# Nanobody variants against an acylphosphatase

An exposed protein strand poses a mixed chemical problem. Its backbone offers hydrogen bonds that demand precise alignment, while its acidic and hydrophobic side chains each prefer different neighbours. Such a strand, flanked by a loop and a helix, forms the site considered here on an acylphosphatase from the Terrabacteria group. Every structure and outcome below is computed, and none rests on a binding measurement.

Target sequence: MRRVRVTISGEVQGVGYRYTMQRVAERAGTVGWVRNLRDGRVEAEIEGTDAAVRDVLTWAAEGPRGGYVDDLSVQDLPPIGGDGFEVRRDG

Starting nanobody: EVQLVESGGGLVQPGRSLTLSCAASGFISAISHRGWYRQAPGKQRELVAAISTDGTDYADSVKGRFTISRDNAKNSIYLQMNSLRPEDTALYYCAKLVRIRTLGRTTQRPAYWGQGTQVTVSS

Computed backbone of the complex, before any changes:
């Protein structure tokens, strides 16, 4: 099991990024959360098998059609478990 | 919707020069990461040159011969190709790159592509 904290910059708010990530994460069988930040970035934590996390990160670097991604920062975290993938309140 | 449009390809003799251009349309940051890739027949696309706020990067096979540059006002990047060789023959693509940062490592991956412009170096 692998858990990552991800910070995404670019044109990533107001384009369906969070809700699309939620669907991708659920299909990959990962748990965690995603939220908008006040500075215009998106932040997420994603936990699952190495393959599942990689699949979500591959999508996260592309983003939805209505926006674009400039930077993806990834920090490894200890797994904490959990249930589901939540769109969380803005931070 | 972001669109990338390449131009400037053509047929040239070995030793000559070409300049490729790539204009971005739609919403794209003028300082975003962009680059040039090429694909020779029967081969995979390979990075030729990339430009970002952190500087430039070149494939070893083109260092000293090719120069990437940008014009932020025109939202465009360019590839100056000097001393062209037959092995530079390829379809050249403009790409929007995403910078991926992990502990102690930064990599780049293409996320959006243009249609390509053909460069043929032949007698």
């Amino acid at each position: 099991m692998r858990r990552v904290r991800v910070t995404i910059s670019g044109e990533v708010q107001g384009v369906g990024y969070r809700y699309t990530m939620q669907r991708v994460a659920e299909r990959a069988g990962t748990v965690g959360w995603v939220r908008n930040l006040r500075d215009g970035r998106v932040e997420a934590e994603i936990e699952g098998t190495d393959a599942a996390v990689r699949d979500v990160l591959t999508w996260a670097a592309e983003g939805p059609r209505g926006g674009y991604v400039d930077d993806l920062s990834v920090q490894d975290l200890p797994p904490i478990g959990g249930d589901g993938f939540e769109v969380r309140r803005d931070g | 919707e972001v669109q990338l449009v390449e131009s400037g390809g053509g047929l040239v003799q070995p030793g000559r020069s070409l300049t490729l251009s790539c204009a971005a349309s739609g919403f794209i940051s003028a300082i975003s990461h962009r680059g040039w890739y090429r694909q020779a027949p029967g081969k995979q696309r390979e990075l030729v040159a990339a430009i970002s706020t952190d500087g430039t990067d070149y494939a070893d096979s083109v260092k000293g011969r090719f120069t990437i540059s940008r014009d932020n006002a025109k939202n465009s990047i360019y590839l100056q190709m000097n001393s062209l060789r037959p092995e530079d023959t390829a379809l050249y693509y403009c790409a929007k790159l995403v910078r991926i940062r992990t502990l102690g490592r930064t990599t780049q991956r293409p996320a959006y592509w243009g249609q390509g412009t053909q460069v043929t170096v032949s007698s």

Numbering runs sequentially along each chain rather than by an antibody scheme. Of the binder's three recognition loops, CDR1 lies beside target Y68, and CDR3 follows the target strand through V69, D70, D71, L72, S73 and V74. Each variant is made from and compared with the reference, the best design so far, which is initially the starting nanobody.

1. What follows from swapping R to S at position 99, in CDR3? Prediction: The variant is expected to be a stronger binder and becomes the reference. Serine keeps the backbone hydrogen bonds to target D70 and L72 and still rests against D71, but gives up arginine's salt bridge to it. Binder Y112 gains a hydrogen bond to the target V69 backbone, while binder V98 loses touch with target A61. These contacts do not clearly explain the gain, though they suggest that this salt bridge is dispensable.

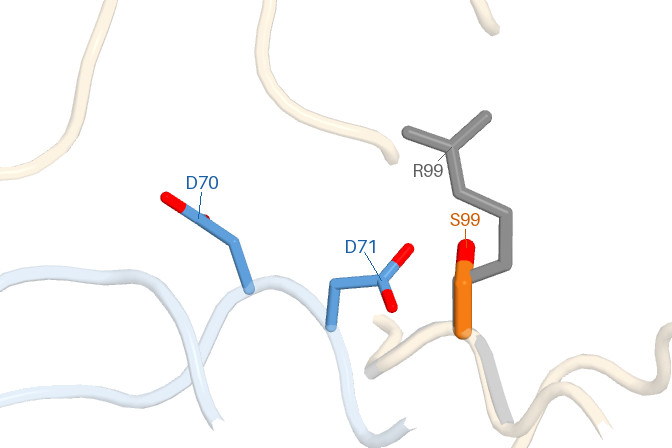
R to S at position 99 beside target D70 and D71, with the old side chain gray, the new one orange and target residues blue. Throughout, dashed lines are the polar contacts of just the one model drawn; the description keeps to bonds found in a majority of the models.

2. How does H to P at position 33, in CDR1, fare? Prediction: It comes out ahead in the prediction and is kept. Histidine has no lasting contact with the target, whereas proline sits against target D70, and binder S32 gains a hydrogen bond to the same aspartate. Proline restricts the backbone and may settle the loop in a useful shape. That apparently outweighs the loss of hydrogen bonds from binder F27 and Y112 to target Y68 and E62, respectively, and of binder S99's contact with target D71.

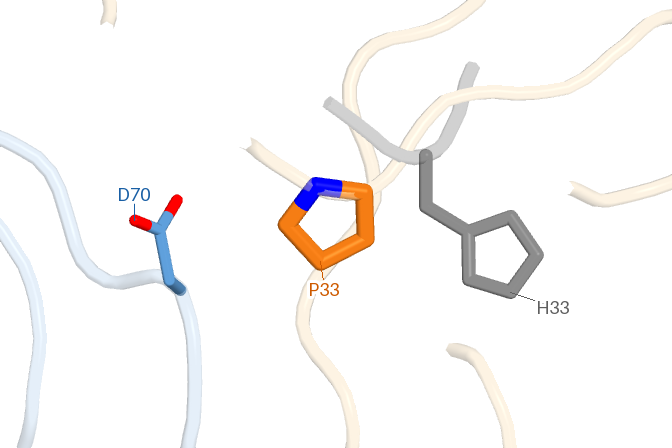
H to P at position 33, with target D70.

3. What happens when I to L at position 28, in CDR1, accompanies K to Y at position 96, in CDR3? Prediction: The predicted effect is strongly negative, and the reference stands. In the reference, both residues lie against target Y68, and K96 also forms a hydrogen bond to the target V69 backbone and a salt bridge to D70. The variant cannot be placed reliably on the target, so its contacts are unknown. Losing lysine's charge is a plausible cause, but neither swap is tested alone.

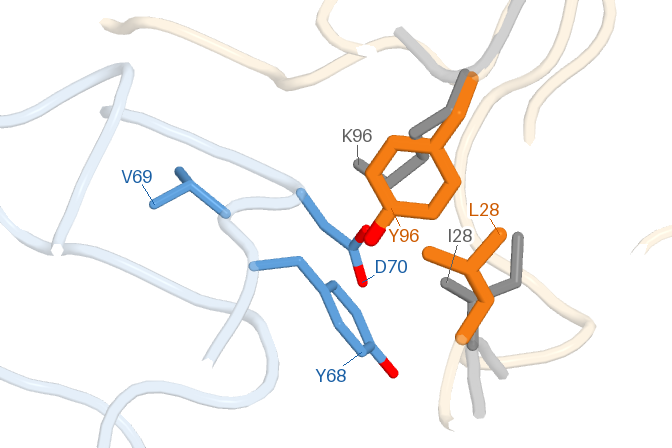
I to L at position 28 and K to Y at position 96, laid onto the reference pose with target Y68, V69 and D70.

4. Do two conservative CDR3 swaps, L to V at position 97 and R to K at position 101, matter? Prediction: Predicted affinity is higher, and both carry forward. Either residue at 97 only grazes target V69 and D70. Lysine at 101 packs less against target D71 but preserves the salt bridge to it, the contact with S73 and the backbone bonds to L72 and V74. Binder D54 now approaches the like-charged target D71. Nothing here readily accounts for the gain, and neither swap can claim it alone.

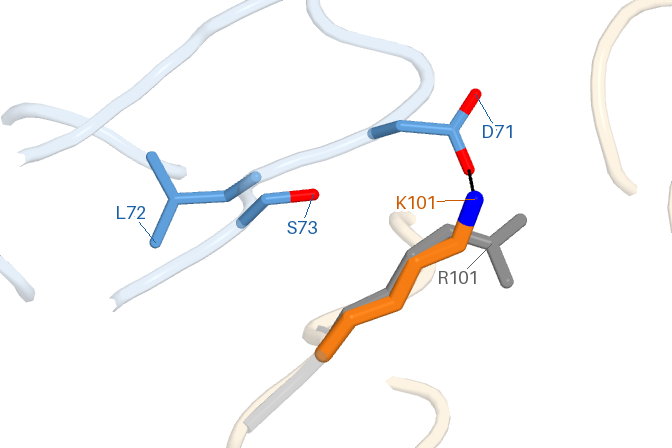
R to K at position 101, with target D71, L72 and S73.

5. What if CDR1 takes S to R at position 32 and P to F at position 33? Prediction: The variant is expected to be a much weaker binder and is set aside. Although arginine could complement target D70, it hardly reaches it, and serine's hydrogen bond disappears. Phenylalanine still meets D70, but binder S29 loses its backbone bond to target Y68, and new contacts with target D71 do not compensate. Together, the bulky replacements probably disturb the loop's fit.

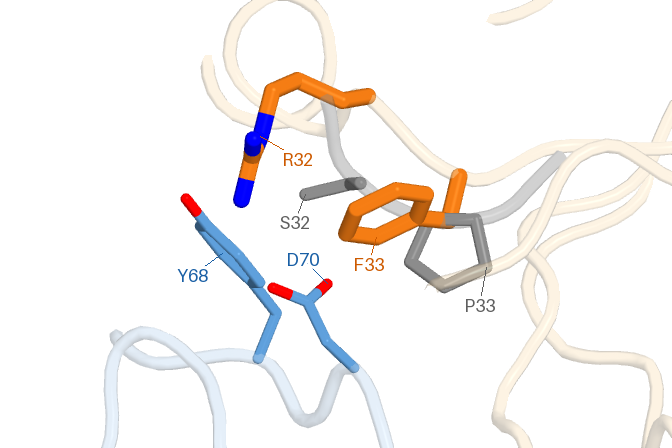
S to R at position 32 and P to F at position 33, with target Y68 and D70.

6. What does S to M at position 29, in CDR1, do? Prediction: Predicted affinity is far lower, so serine stays. The S29 backbone forms a hydrogen bond to target Y68, while methionine makes no persistent target contact. A side chain can affect a backbone bond indirectly, and the longer one may be hard to accommodate in this loop.

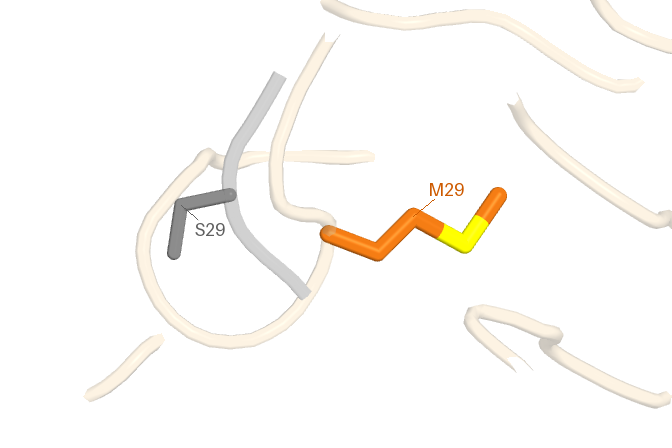
S to M at position 29, with the reference binder laid onto the variant's pose.

7. How does K to W at position 101 compare with the reference? Prediction: It comes out far behind in the prediction and is dropped. Tryptophan retains the backbone bonds to target L72 and V74 and the contact with S73, but cannot form a salt bridge to D71. Added packing by binder F27 and V98 does not rescue it. A large, neutral ring seems a poor substitute for a flexible cation beside this acidic strand.

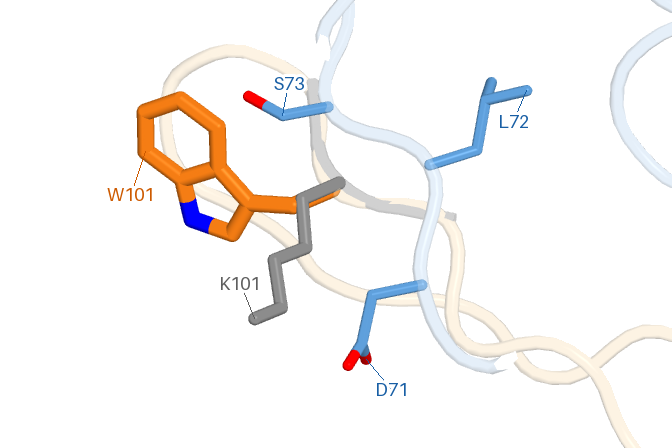
K to W at position 101, with target D71, L72 and S73.

8. What is the effect of S to D at position 29? Prediction: The swap is expected to hurt greatly, leaving the reference unchanged. The backbone hydrogen bond to target Y68 gives way to a glancing contact. Aspartate is short, but it is larger than serine and brings negative charge toward an already acidic site. Either property could contribute.

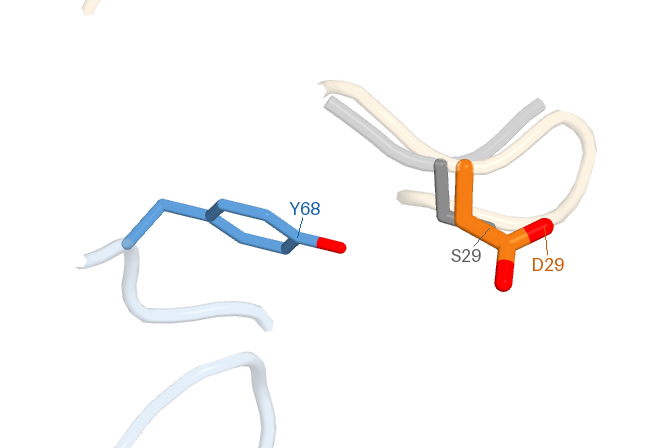
S to D at position 29, with target Y68.

9. What comes of R to K at position 34, in CDR1, with L to G at position 103, in CDR3? Prediction: The predicted effect is about neutral, and neither swap is kept. Position 34 has no stable target contact before or after, and position 103 only brushes target V74. Binder K101 loses its salt bridge to target D71 without an evident net cost, which suggests that this particular pairing is not essential.

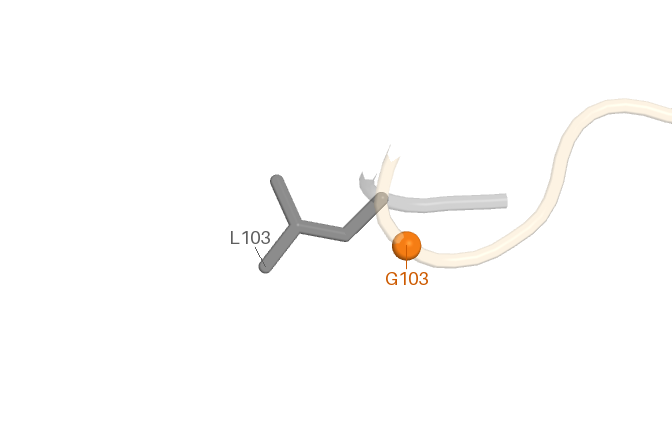
L to G at position 103, with no target residue near enough to draw.

10. Where does S to Y at position 29 leave the design? Prediction: It is expected to be a weaker binder, and serine remains. Tyrosine keeps the backbone bond to target Y68, packs against G10 and Y68, and adds a hydrogen bond to E11. The richer contacts do not explain the decline. Fitting the ring into the loop may cost more than those contacts return.

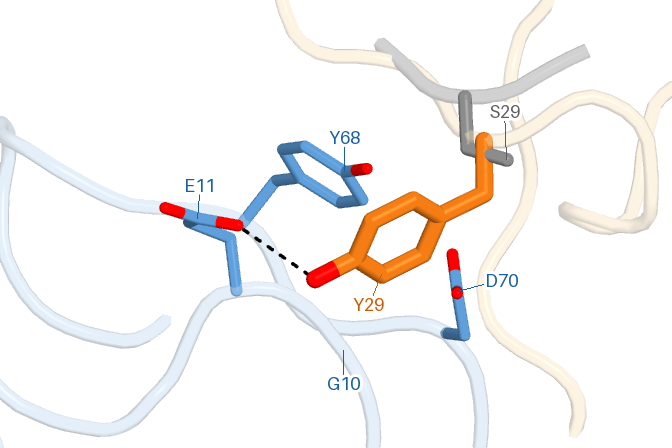
S to Y at position 29, with target G10, E11, Y68 and D70.

11. What does Q to Y at position 108, in CDR3, change? Prediction: The predicted effect is positive, and this variant becomes the reference. Neither residue holds a steady contact with the target. The difference appears in CDR1, where binder F27 now nestles against target E11, G67 and Y68. The benefit is therefore probably indirect, perhaps arising from how the binder's loops are arranged.

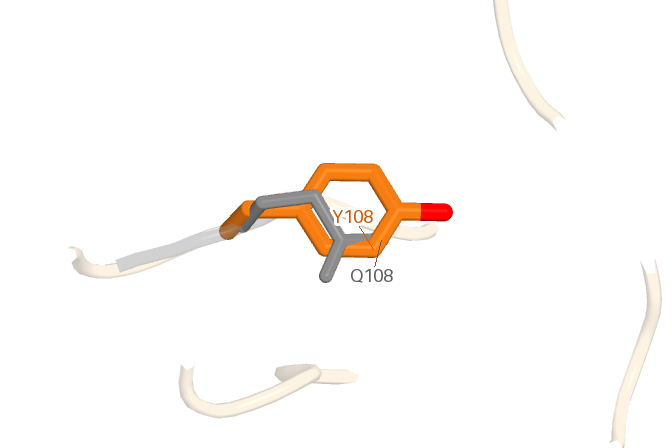
Q to Y at position 108, with no target residue near enough to draw.

12. With binder Y108 in place, how does S to M at position 29 fare? Prediction: Predicted affinity is lower, and the swap is again rejected. This time the backbone bond to target Y68 survives. Binder F27 gains its own backbone bond to target Y68 but loses contact with E11. The retained bond may explain why the penalty is milder than in variant 6, yet it evidently does not make methionine as suitable as serine.

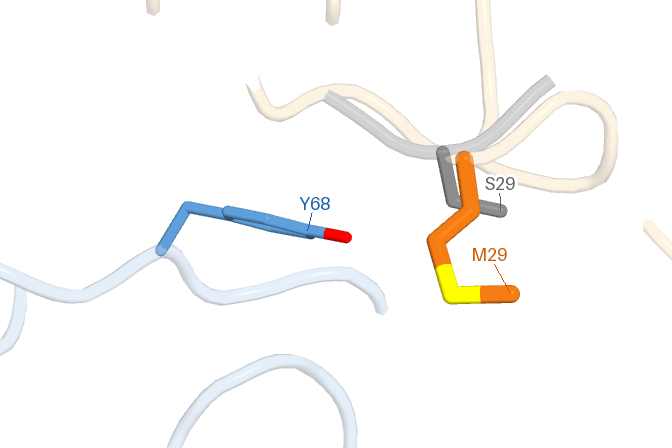
S to M at position 29, with target Y68.

13. What results from I to V at position 28 together with K to L at position 101? Prediction: The pair comes out behind in the prediction and is discarded. Position 28 skims target Y68 in both designs. Leucine at 101 keeps the backbone bonds to target L72 and V74 but loses the D71 salt bridge and the S73 contact, while binder F27 parts from target E11 and G67. Removing the positive charge is a likely cause, in line with variant 7, although the swap at 28 may contribute.

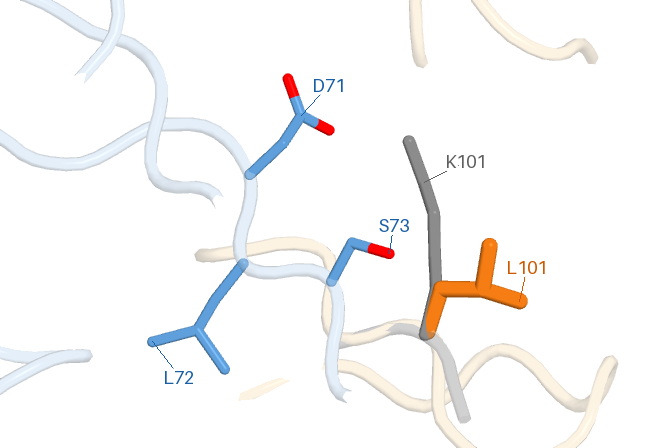
K to L at position 101, with target D71, L72 and S73.

14. How does the design respond to S to Y at position 32? Prediction: The predicted effect is large and negative, so the reference holds. Serine's hydrogen bond to target D70 dwindles to a faint contact. Binder S29 also loses its bond to target Y68, and binder F27 its contact with target G67. Both side chains carry a hydroxyl, but tyrosine holds it much farther out and probably displaces CDR1. Separating binder D54 from the like-charged target D71 does not make up for this.

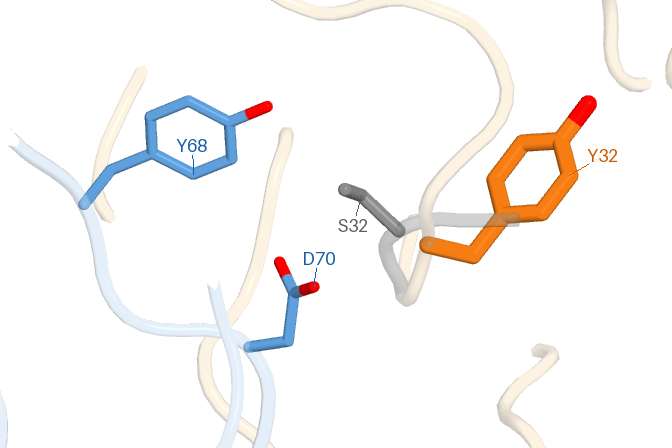
S to Y at position 32, with target Y68 and D70.

15. What happens with I to W at position 28 and S to M at position 99? Prediction: The variant comes out roughly level in the prediction and is not adopted. Tryptophan meets target Y68 more fully than isoleucine does. Methionine adds packing against target D71 and preserves the backbone bonds to D70 and L72, while binder F27 loses contact with target E11. Both positions appear to tolerate bulk, although opposing effects could be cancelling.

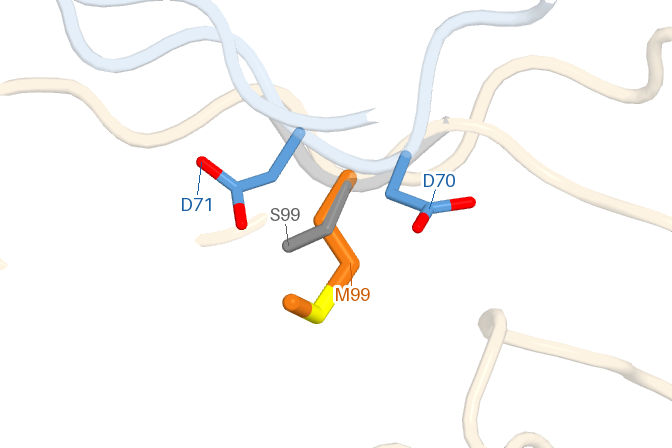
S to M at position 99, with target D70 and D71.

16. Does K to R at position 101 make a difference on its own? Prediction: Predicted affinity is essentially unchanged, and lysine stays. Arginine keeps the backbone bonds to target L72 and V74, but here lacks the D71 salt bridge and the S73 contact. Given the tryptophan and leucine variants, a positive charge near the acidic strand seems to matter more than one fixed pairing. The result also hints that valine at 97 contributes to the gain in variant 4, though the surrounding sequence differs.

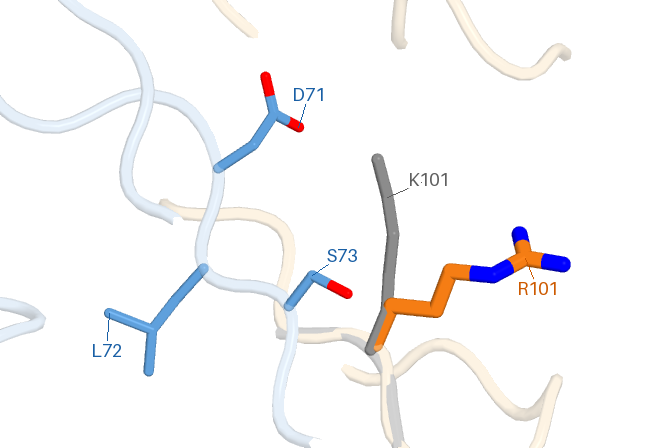
K to R at position 101, with target D71, L72 and S73.

17. What is the effect of V to L at position 98, in CDR3? Prediction: The swap is expected to hurt severely, and valine is retained. Valine rests against target V69, whereas leucine also reaches A61, D70 and D71. Meanwhile, binder I100 loses its hydrophobic contact with target L72. The longer side chain may act as a wedge, touching more of the target while spoiling the fit farther along the strand.

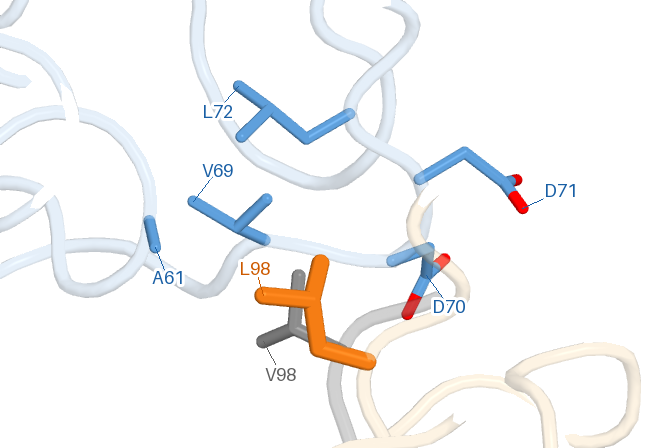
V to L at position 98, with target A61, V69, D70, D71 and L72.

The best design overall is variant 11, which comes out far ahead of the start in the prediction and has a confidently modelled interface. It carries H to P at position 33, L to V at position 97, R to S at position 99, R to K at position 101 and Q to Y at position 108.

Final nanobody: EVQLVESGGGLVQPGRSLTLSCAASGFISAISPRGWYRQAPGKQRELVAAISTDGTDYADSVKGRFTISRDNAKNSIYLQMNSLRPEDTALYYCAKVVSIKTLGRTTYRPAYWGQGTQVTVSS

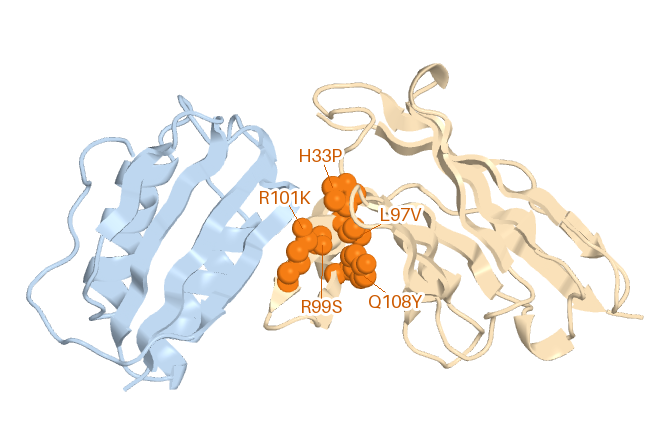
The whole final complex, with the target pale blue, the binder pale orange and side chains that differ from the start as orange spheres.

For this target, the predictions favor a CDR3 whose backbone, at positions 99 and 101, pairs with target D70, L72 and V74. Serine suffices at 99, while 101 does best with lysine or arginine. Compact binder V98 and hydrophobic I100 cover target V69 and L72, and binder K96 pairs with target D70, although the separate contributions of I100 and K96 are untested.

In CDR1, the predictions favor small serines at 29 and 32 and proline at 33, which meet target Y68 and D70. Tyrosine at 108 in CDR3 is favored too, possibly because it helps binder F27 pack. They disfavor larger side chains at 29, 32 and 98, an acid at 29 and a neutral hydrophobic residue at 101, even where the swap adds contacts.